Antibody Fv variants against a ferritin-like diiron protein

The target is a ferritin-like diiron domain-containing protein. Its site is a mostly helical surface with a short loop at one edge.

Target sequence: MSLADSKTLENLKDAFAGESQANRRYLYFAQKADVEGYNDVATVFRSTAEGETGHAHGHLEFLEEVGDPATGEPMGSTSDNLKASIVGETHEYTDMYPGMARTAREEGFDEIADWFETLAKAEKSHAGRFQKALDSMD

Starting Fv: VH: QVQLVQSGAEVKKPGASVKVSCKASGYTLKEFFLHWVRQAPGQGLEWMGYIWPAYGIDKYNEKFKGKATMTSDTSASTAYMELSSLRSDDTAVYYCARADLVTLGMDYWGQGTTVTVSS VL: DIVMTQSPSTLSASVGDRVTITCKASQSIDDDLAWYQQKPGKAPKLLISDASSLQSGVPSRFSGSGSGTEFTLTISSLQPDDFATYFCQQTYDSIRTFGQGTKLEIK

Computed backbone of the complex, before any changes:
């Protein structure tokens, strides 16, 4: 049985997503702890987040043989990683964030809709920067 | 090296259907937007819609919803556009075109397929 | 839908002339505008993307400018090969729209 045909693939993707989310939550909590004067607690959050980064990268190393978990594109080489990143950023700026913004506005969350629209513009800029990096490797 | 080659000209009667093919080479079809654009005789360019097979995304110009169906076969590197219930005003040249991922400009075009609907 | 309006509809000019074609959008589209050249019986060719970025292989006498609602395509010194129809297109909205075209003719 190949990894591509397994439940283990699904578990690796879920674990990678969970570890990545935990990493960003812990870094956010560390900022709050510092603002409140709990600098030792902030250090605990940051060191734990560093561990979550290691776990996430470990999962991603296994996923490399089947493709980028976010886009399904090939990954591993810098060239492949840049191509996958451009595809992903373009999906975010052309479809994901515009769709989320429309839904938020329809539901009456205008400030959140504005936030999603702002992020869509940022993602186009990211796609362009990745493309320039890819072009420079030629 | 990127190339889009479309199927040949078609002559149809009103009420029939037609399926135009667009074979891609030199790139991975599913990774890019693929648009369909029509041009009636002596007229400008009219955007019909696009597909983005990597995400299962399509968008249609409202005018062509229910009239056109855009699909792809990634293993054959080929996109298709089918027109149903043909009328004489469907007579046009139909183009497929690939769009750049960053700028979304249509950087590569097929040669066009003339569809003639005559009663 | 975002309406794209070109002017003029037809432009007569001589080899060596400097010409400008304008394109106006019905709402702001930032710089998300492309320009195409089409010769009779041929598919359109992309000249410019993102309002001002010249496509590879397009002669440097072509340039684009503008943002928001008004855009221009300029040909600094017309060559015989440049007599064609030019279209603008917005890439801002998922529903793409073209301008009606500008035919550039020999005077």
């Amino acid at each position: 049985m190949s990894l591509a045909d397994s439940k283990t693939l699904e578990n690796l993707k879920d674990a990678f997503a969970g570890e990545s989310q935990a990493n960003r939550r812990y870094l956010y909590f560390a900022q709050k702890a510092d603002v409140e004067g709990y600098n030792d607690v902030a250090t605990v959050f940051r060191s734990t987040a560093e561990g979550e980064t290691g776990h996430a990268h470990g999962h991603l190393e296994f996923l490399e043989e089947v493709g980028d978990p976010a886009t399904g594109e090939p990954m591993g080489s810098t060239s492949d990683n840049l191509k996958a990143s451009i595809v992903g950023e373009t999906h975010e700026y052309t479809d994901m964030y515009p769709g989320m913004a429309r839904t938020a506005r329809e539901e009456g969350f205008d400030e959140i809709a504005d936030w999603f629209e702002t992020l869509a513009k940022a993602e186009k800029s990211h796609a362009g920067r990745f493309q320039k990096a890819l072009d420079s490797m030629d | 090296q990127v190339q889009l080659v479309q199927s040949g000209a078609e002559v149809k009667k009103p009420g029939a259907s037609v399926k135009v093919s667009c074979k891609a080479s030199g790139y991975t079809l599913k990774e890019f937007f693929l648009h369909w654009v029509r041009q009636a005789p002596g007229q400008g360019l009219e955007w019909m819609g696009y597909i983005w097979p990597a995400y299962g995304i399509d968008k249609y110009n409202e005018k062509f919803k229910g009239k056109a169906t855009m699909t792809s076969d990634t293993s054959a590197s080929t996109a298709y556009m089918e027109l149903s219930s043909l009328r004489s005003d469907d007579t046009a040249v139909y183009y497929c075109a690939r769009a750049d991922l960053v700028t979304l400009g249509m950087d590569y075009w097929g040669q066009g397929t003339t569809v003639t609907v005559s009663s | 839908d975002i309406v794209m309006t070109q002017s003029p509809s037809t432009l007569s000019a001589s080899v060596g002339d400097r010409v400008t074609i304008t394109c106006k959008a019905s709402q702001s589209i930032d710089d998300d505008l492309a320009w195409y050249q089409q010769k009779p019986g041929k598919a359109p060719k992309l000249l410019i993307s993102d309002a001002s970025s010249l496509q590879s292989g397009v002669p440097s006498r072509f340039s684009g400018s503008g943002s928001g609602t008004e855009f221009t395509l300029t040909i600094s010194s017309l060559q015989p090969d440049d007599f064609a129809t030019y279209f603008c297109q917005q890439t801002y909205d998922s529903i793409r729209t073209f301008g009606q075209g500008t035919k550039l003719e020999i005077k």

Numbering is sequential along each chain and follows no antibody scheme. The site includes the target loop A70 to E73 and helical stretches around I86 to D95 and K121 to Q131. All structures and binding outcomes here come from computation, and none is measured. Each step edits the working design, the best variant so far, and is compared with it.

1. VH W52Y + VL D50E makes the modelled interaction much weaker. In the starting Fv, VH W52 in CDR-H2 rests against target T90 and H91, and VL D50 in CDR-L2 forms a salt bridge with target K124. Tyrosine offers a smaller ring, while glutamate carries the same charge farther out. The variant has no reliable placement on the target, and the two effects cannot be separated. The starting Fv remains the working design.

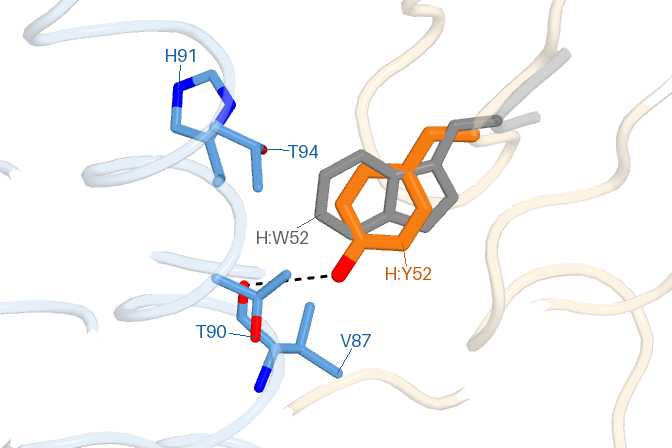
VH W52Y, with the old side chain in gray, the new one in orange, and target V87, T90, H91 and T94 in blue. Each close-up shows one of several predicted models, with close polar atoms joined by dashes; the discussion ignores those that don't recur across predictions.

2. VH W52T is expected to reduce affinity sharply. With no dependable bound structure, the new contacts are unknown, but this single edit isolates the position. A small threonine probably cannot replace the broad indole surface that covers target T90 and H91. VH W52 stays.

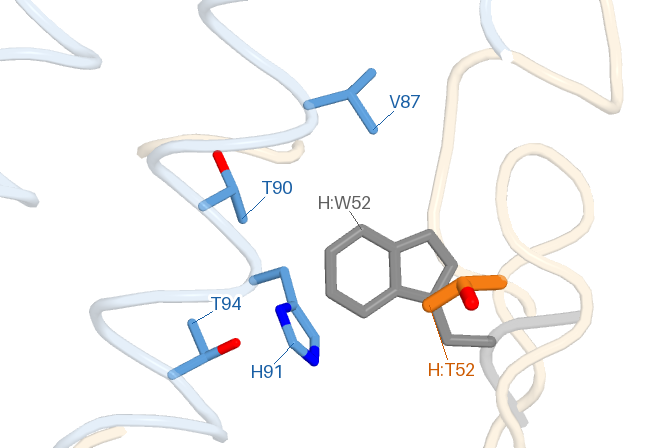
VH W52T beside target V87, T90, H91 and T94.

3. For VH E31K + VH F33Y, the predicted effect is strongly negative. In CDR-H1, VH E31 lies close to the like-charged target E73, and VH F33 contacts target T90 and T94. Lysine looks complementary to the acid, whereas the tyrosine hydroxyl needs room and a polar partner. No trustworthy complex emerges to check either idea, and both edits are dropped.

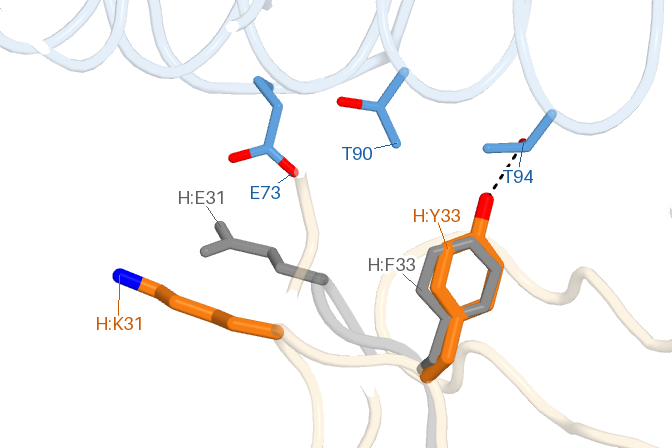
VH E31K + VH F33Y with target E73, T90 and T94.

4. VH W52L + VH Y55N + VH V102Y is heavily disfavored by the calculation. The CDR-H2 edits remove aromatic rings from target V87, T90 and H91. In CDR-H3, VH V102 sits against target A127, G128 and Q131, where the close approach to a helix may leave little room for tyrosine. The variant's binding mode is unresolved, and the working design is unchanged.

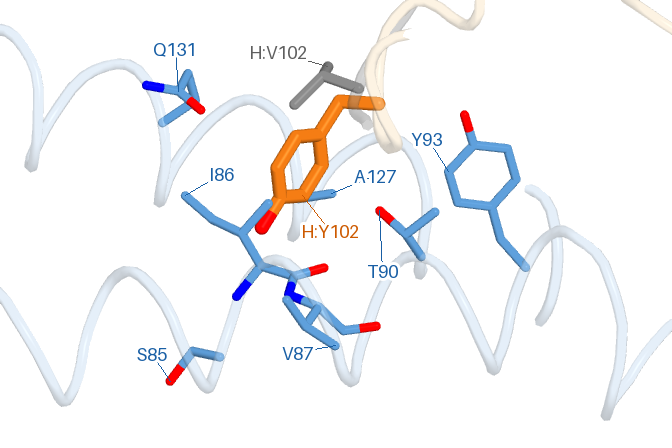
VH V102Y, overlaid on the earlier design's pose, among target I86, T90, Y93, A127 and Q131.

5. VH E31H + VH F33Y is predicted to destabilize the complex greatly. Histidine removes the negative charge beside target E73, yet the Fv cannot be positioned with confidence. This step shares VH F33Y with step 3, which casts suspicion on a hydroxyl near target T90 and T94, although VH E31 is also replaced both times. Neither edit is kept.

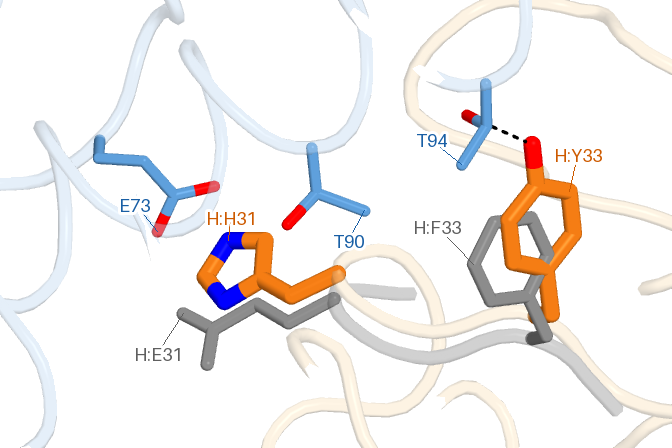
VH E31H + VH F33Y near target E73, T90 and T94.

6. With VH Y55Q + VH V102S + VL D50Y, the modelled interaction gets far weaker. Polar side chains replace the ring lying on target V87 and H91 and the valine facing target A127 and G128, while the light chain loses an acid paired with target K124. Any of these losses could matter, and there is no credible geometry to distinguish them. All are discarded.

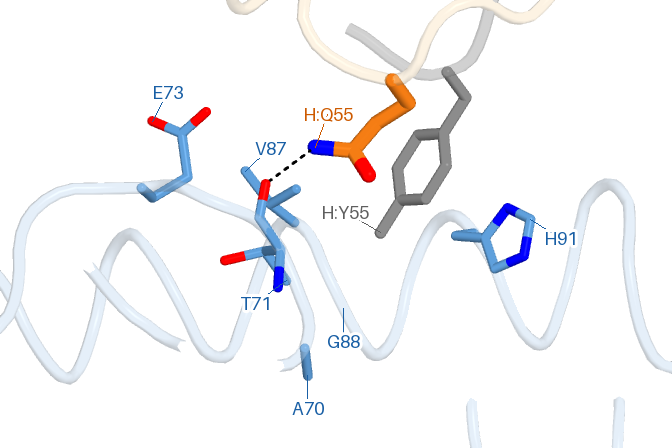
VH Y55Q with target A70, T71, E73, V87, G88 and H91.

7. VH F33L + VH V102T has a large negative predicted effect. Leucine stays hydrophobic but lacks the flat ring that meets target T90 and T94. Threonine keeps roughly the shape of valine but puts a hydroxyl into the contact around target A127 and G128, possibly at a desolvation cost. The new contacts cannot be assigned, and the starting Fv is retained.

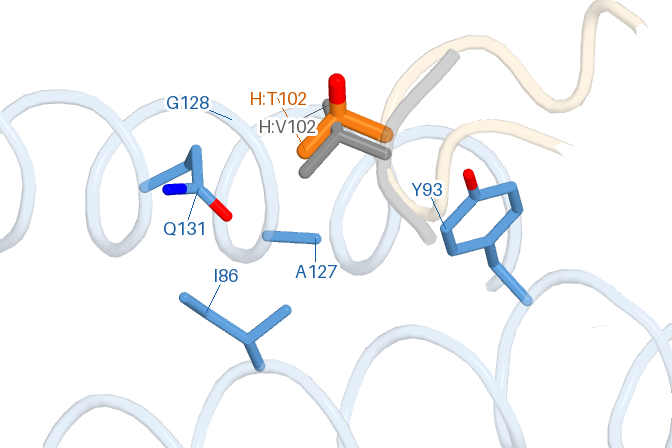
VH V102T among target I86, Y93, A127, G128 and Q131.

8. VH F33M is expected to enhance affinity. Phenylalanine contacts both target T90 and T94, while methionine keeps only T94, so the contacts alone do not explain the gain. One possibility is that a flexible, unbranched hydrophobic chain settles more easily against the helix in this background. The edit enters the working design.

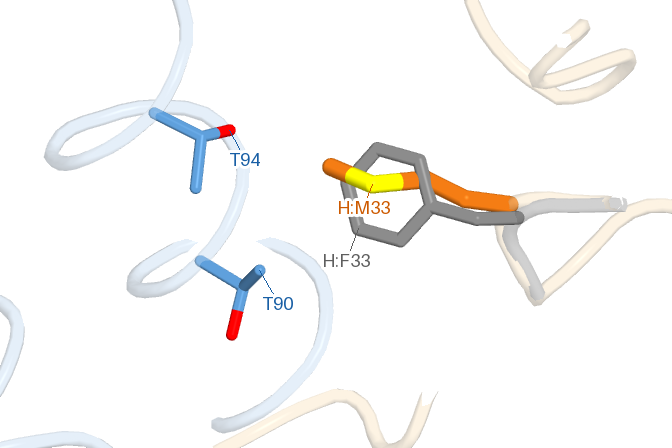
VH F33M next to target T90 and T94.

9. VH Y55L + VH V102Y + VL D32E is strongly disfavored by the calculation. The edits remove the ring over target V87 and H91, add bulk opposite target A127 and G128, and lengthen the CDR-L1 acid that pairs with target K124. Crowding by VH Y102 would fit step 4 as well, but neither variant isolates it or gives a reliable bound structure. None is carried forward.

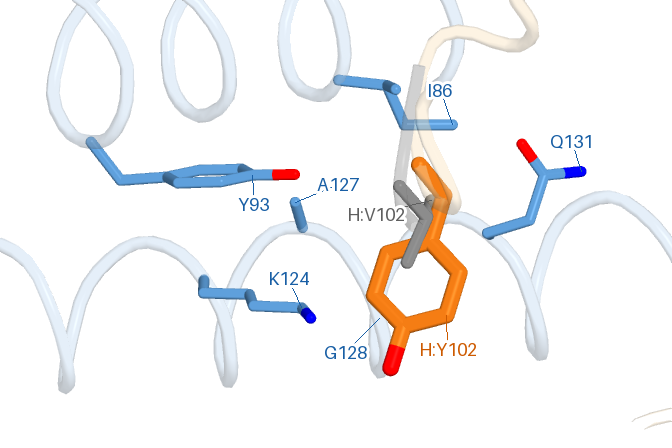
VH V102Y with target I86, Y93, K124, A127, G128 and Q131.

10. VH Y55D + VL D50N is predicted to destabilize the complex severely. Aspartate brings a charge to a position that touches the nonpolar target V87, and neutral asparagine cannot sustain the salt bridge with target K124. Both are plausible costs, though the variant's orientation is too uncertain to show them. The working design stays as it is.

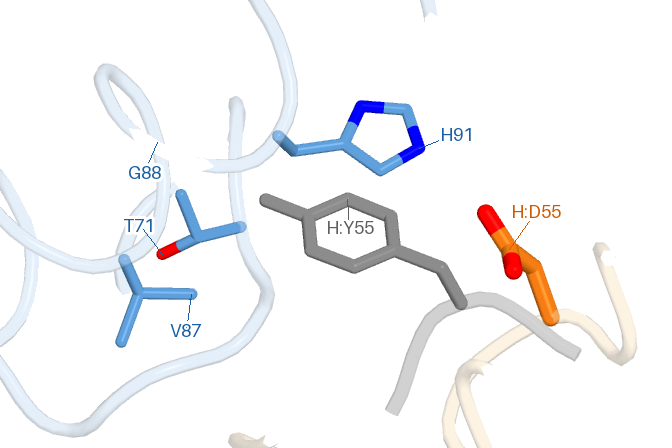
VH Y55D beside target T71, V87, G88 and H91.

11. For VH K30G + VH E31G + VH L104N, a steep reduction in affinity is expected. VH K30 only grazes target E73, but adjacent glycines may loosen CDR-H1 as a whole. In CDR-H3, a polar amide replaces the leucine lying against target Y93 and T94. The model settles on no convincing complex, and the edits are set aside.

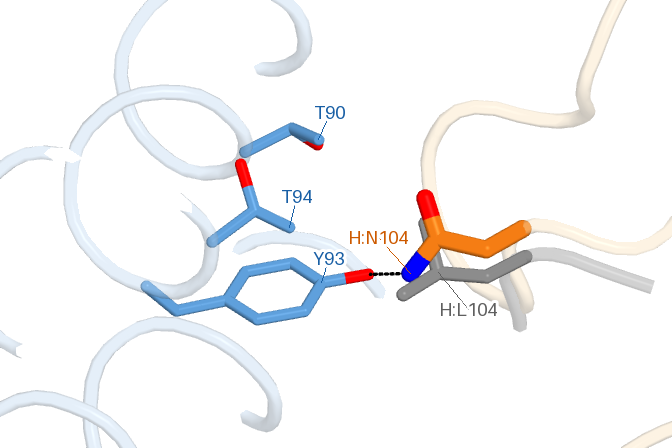
VH L104N with target T90, Y93 and T94.

12. VH K30R + VH D58I makes the modelled interaction stronger. Where lysine hardly reaches target E73, VH R30 forms a salt bridge with it and a hydrogen bond to the backbone of target T71. Arginine's long reach and multiple donors suit a loop offering both an acid and backbone carbonyls. Neighboring VH E31 also gains contact with target V87. VH position 58, in CDR-H2, has no lasting target contact before or after, so arginine is the likelier contributor, though an indirect effect of isoleucine is not excluded. Both edits join the working design.

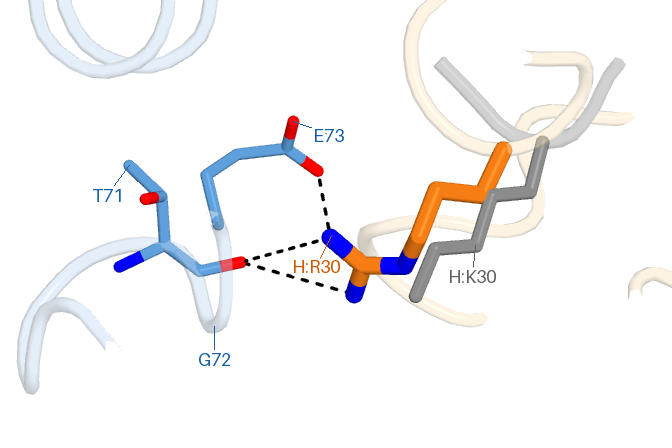
VH K30R alongside target T71, G72 and E73.

13. The predicted effect of VH E31R + VH M33T + VH V102D is strongly negative. Arginine could in principle complement target E73. However, threonine shortens the side chain that reaches target T94, and aspartate would place a charge against target A127 and G128, where shedding water is probably costly. No bound arrangement is secure enough to assign the cause, and the edits are dropped.

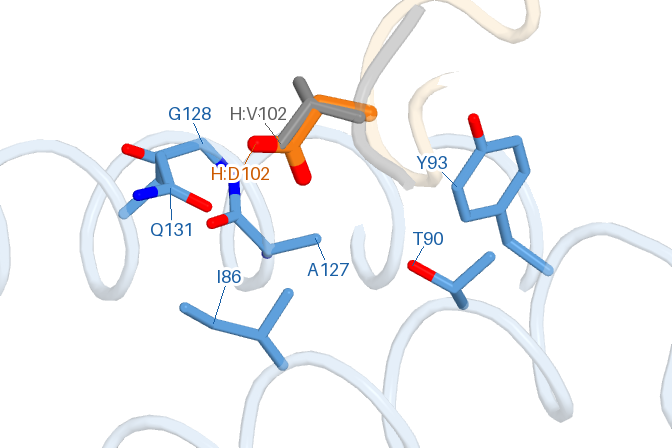
VH V102D, overlaid on the earlier design's pose, with target I86, T90, Y93, A127, G128 and Q131.

14. VH R30T + VH E31H + VH L104Y is expected to reduce affinity greatly. Threonine lacks the charge and length with which VH R30 engages target E73 and T71. Histidine changes the side chain next to target E73 and V87, and tyrosine may be too large for the leucine's place at target Y93 and T94. These remain inferences, since the variant cannot be placed reliably. The working design is kept.

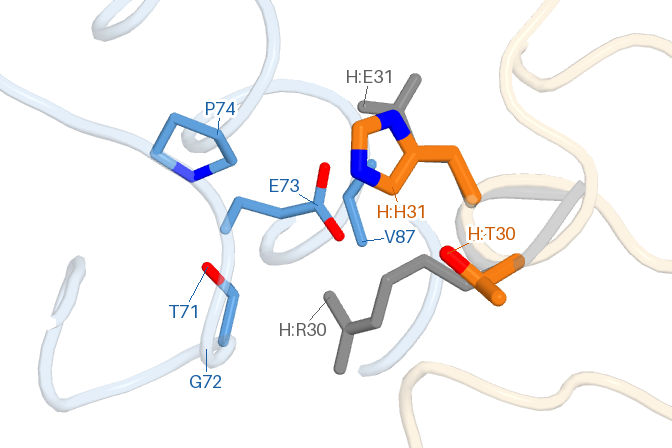
VH E31H + VH R30T, overlaid on the earlier design's pose, near target T71, G72, E73, P74 and V87.

15. With VH Y55I + VH V102L, the modelled interaction gets much weaker. VH I55 still touches target V87 and H91. VH L102 keeps the backbone hydrogen bond to target Y93 and the contacts with A127 and Q131, but loses G128. Elsewhere, VH L101 gains a backbone hydrogen bond to target Y93, while VH E31 leaves target V87, VH L104 leaves target Y93, and the salt bridge from VL D50 to target K124 breaks. The altered shapes appear to shift the wider interface, even though both side chains are hydrophobic. Neither edit is adopted.

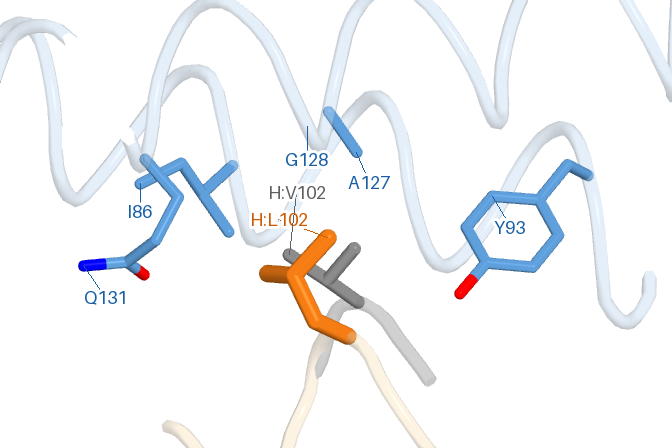
VH V102L among target I86, Y93, A127, G128 and Q131.

16. VH M33F + VH A54V + VH Y55F is predicted to stabilize the complex. VH F33 regains target T90 alongside T94. In CDR-H2, alanine only brushes target T71 and E73, whereas VH V54 lies against target V87. VH F55 keeps target V87 and H91 and adds T71. A salt bridge between VH K59 and target D95 is lost. Fuller nonpolar coverage of target V87 may outweigh that loss, but no edit can take the credit alone, and the return to phenylalanine may be either a help or a tolerated cost. All three pass into the working design.

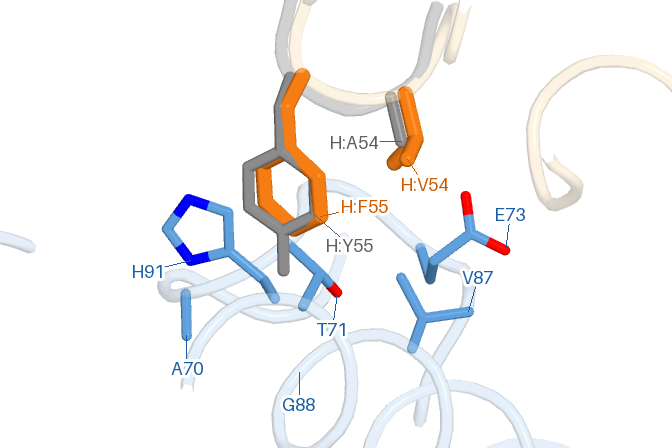
VH Y55F + VH A54V with target A70, T71, E73, V87, G88 and H91.

17. VH F33L + VH W52L + VH L104Y is disfavored by the calculation, by a wide margin. Leucines replace the aromatic rings covering target T90, H91 and T94, and a larger ring takes the position beside target Y93. The fit along this helix probably suffers, although no dependable structure shows how. The edits are not kept.

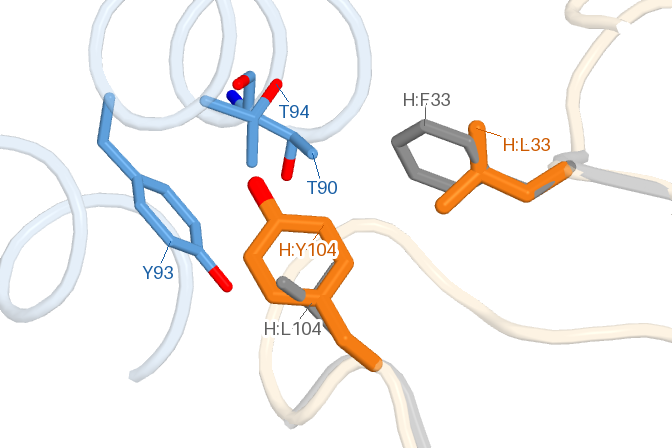
VH L104Y + VH F33L, overlaid on the earlier design's pose, with target T90, Y93 and T94.

The best design overall comes from step 16 and differs from the start by VH K30R + VH A54V + VH Y55F + VH D58I. Its modelled interaction is far stronger than that of the starting Fv, and its interface is predicted with moderate confidence.

Final Fv: VH: QVQLVQSGAEVKKPGASVKVSCKASGYTLREFFLHWVRQAPGQGLEWMGYIWPVFGIIKYNEKFKGKATMTSDTSASTAYMELSSLRSDDTAVYYCARADLVTLGMDYWGQGTTVTVSS VL: DIVMTQSPSTLSASVGDRVTITCKASQSIDDDLAWYQQKPGKAPKLLISDASSLQSGVPSRFSGSGSGTEFTLTISSLQPDDFATYFCQQTYDSIRTFGQGTKLEIK

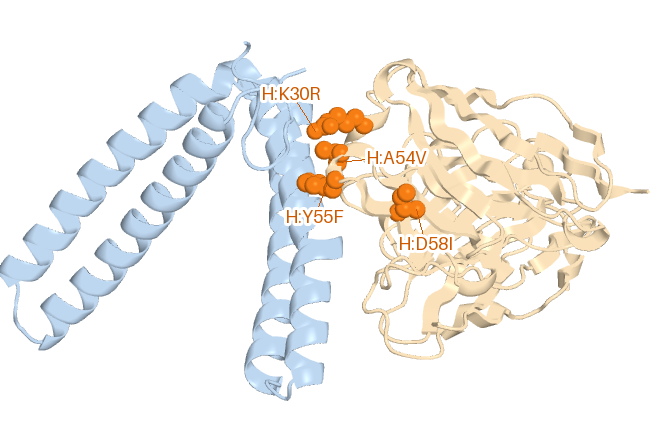
The whole final complex, with the target in pale blue, the Fv in pale orange and side chains that differ from the start as orange spheres.

Against this target, the predictions favor a hydrophobic center with charged partners at its edges. In the center, aromatic VH W52 covers target T90 and H91, and nonpolar VH V54 and F55 meet target V87. Methionine or phenylalanine at VH 33 contacts target T94, with methionine ahead in the only direct comparison. CDR-H3 supplies aliphatic VH L101, V102 and L104, along with backbone hydrogen bonds to target T90 and Y93. At the edges, the long, basic VH R30 engages target T71 and E73, acidic VL D32 and D50 pair with target K124, and VL D30 pairs with target K121.

The clearest thing to avoid is a small side chain such as threonine in place of VH W52. The other cautions rest on combined edits. The predictions disfavor variants with larger or polar residues at VH 102 or 104, nonaromatic residues at VH 55, tyrosine, leucine or threonine at VH 33, or replacements for the VL aspartates facing target K124. Like charges remain close at VH E31 with target E73 and at VH K59 with target R102. Every variant replacing VH E31 carries other edits and fares much worse, so the predictions leave open whether relieving that repulsion alone would help.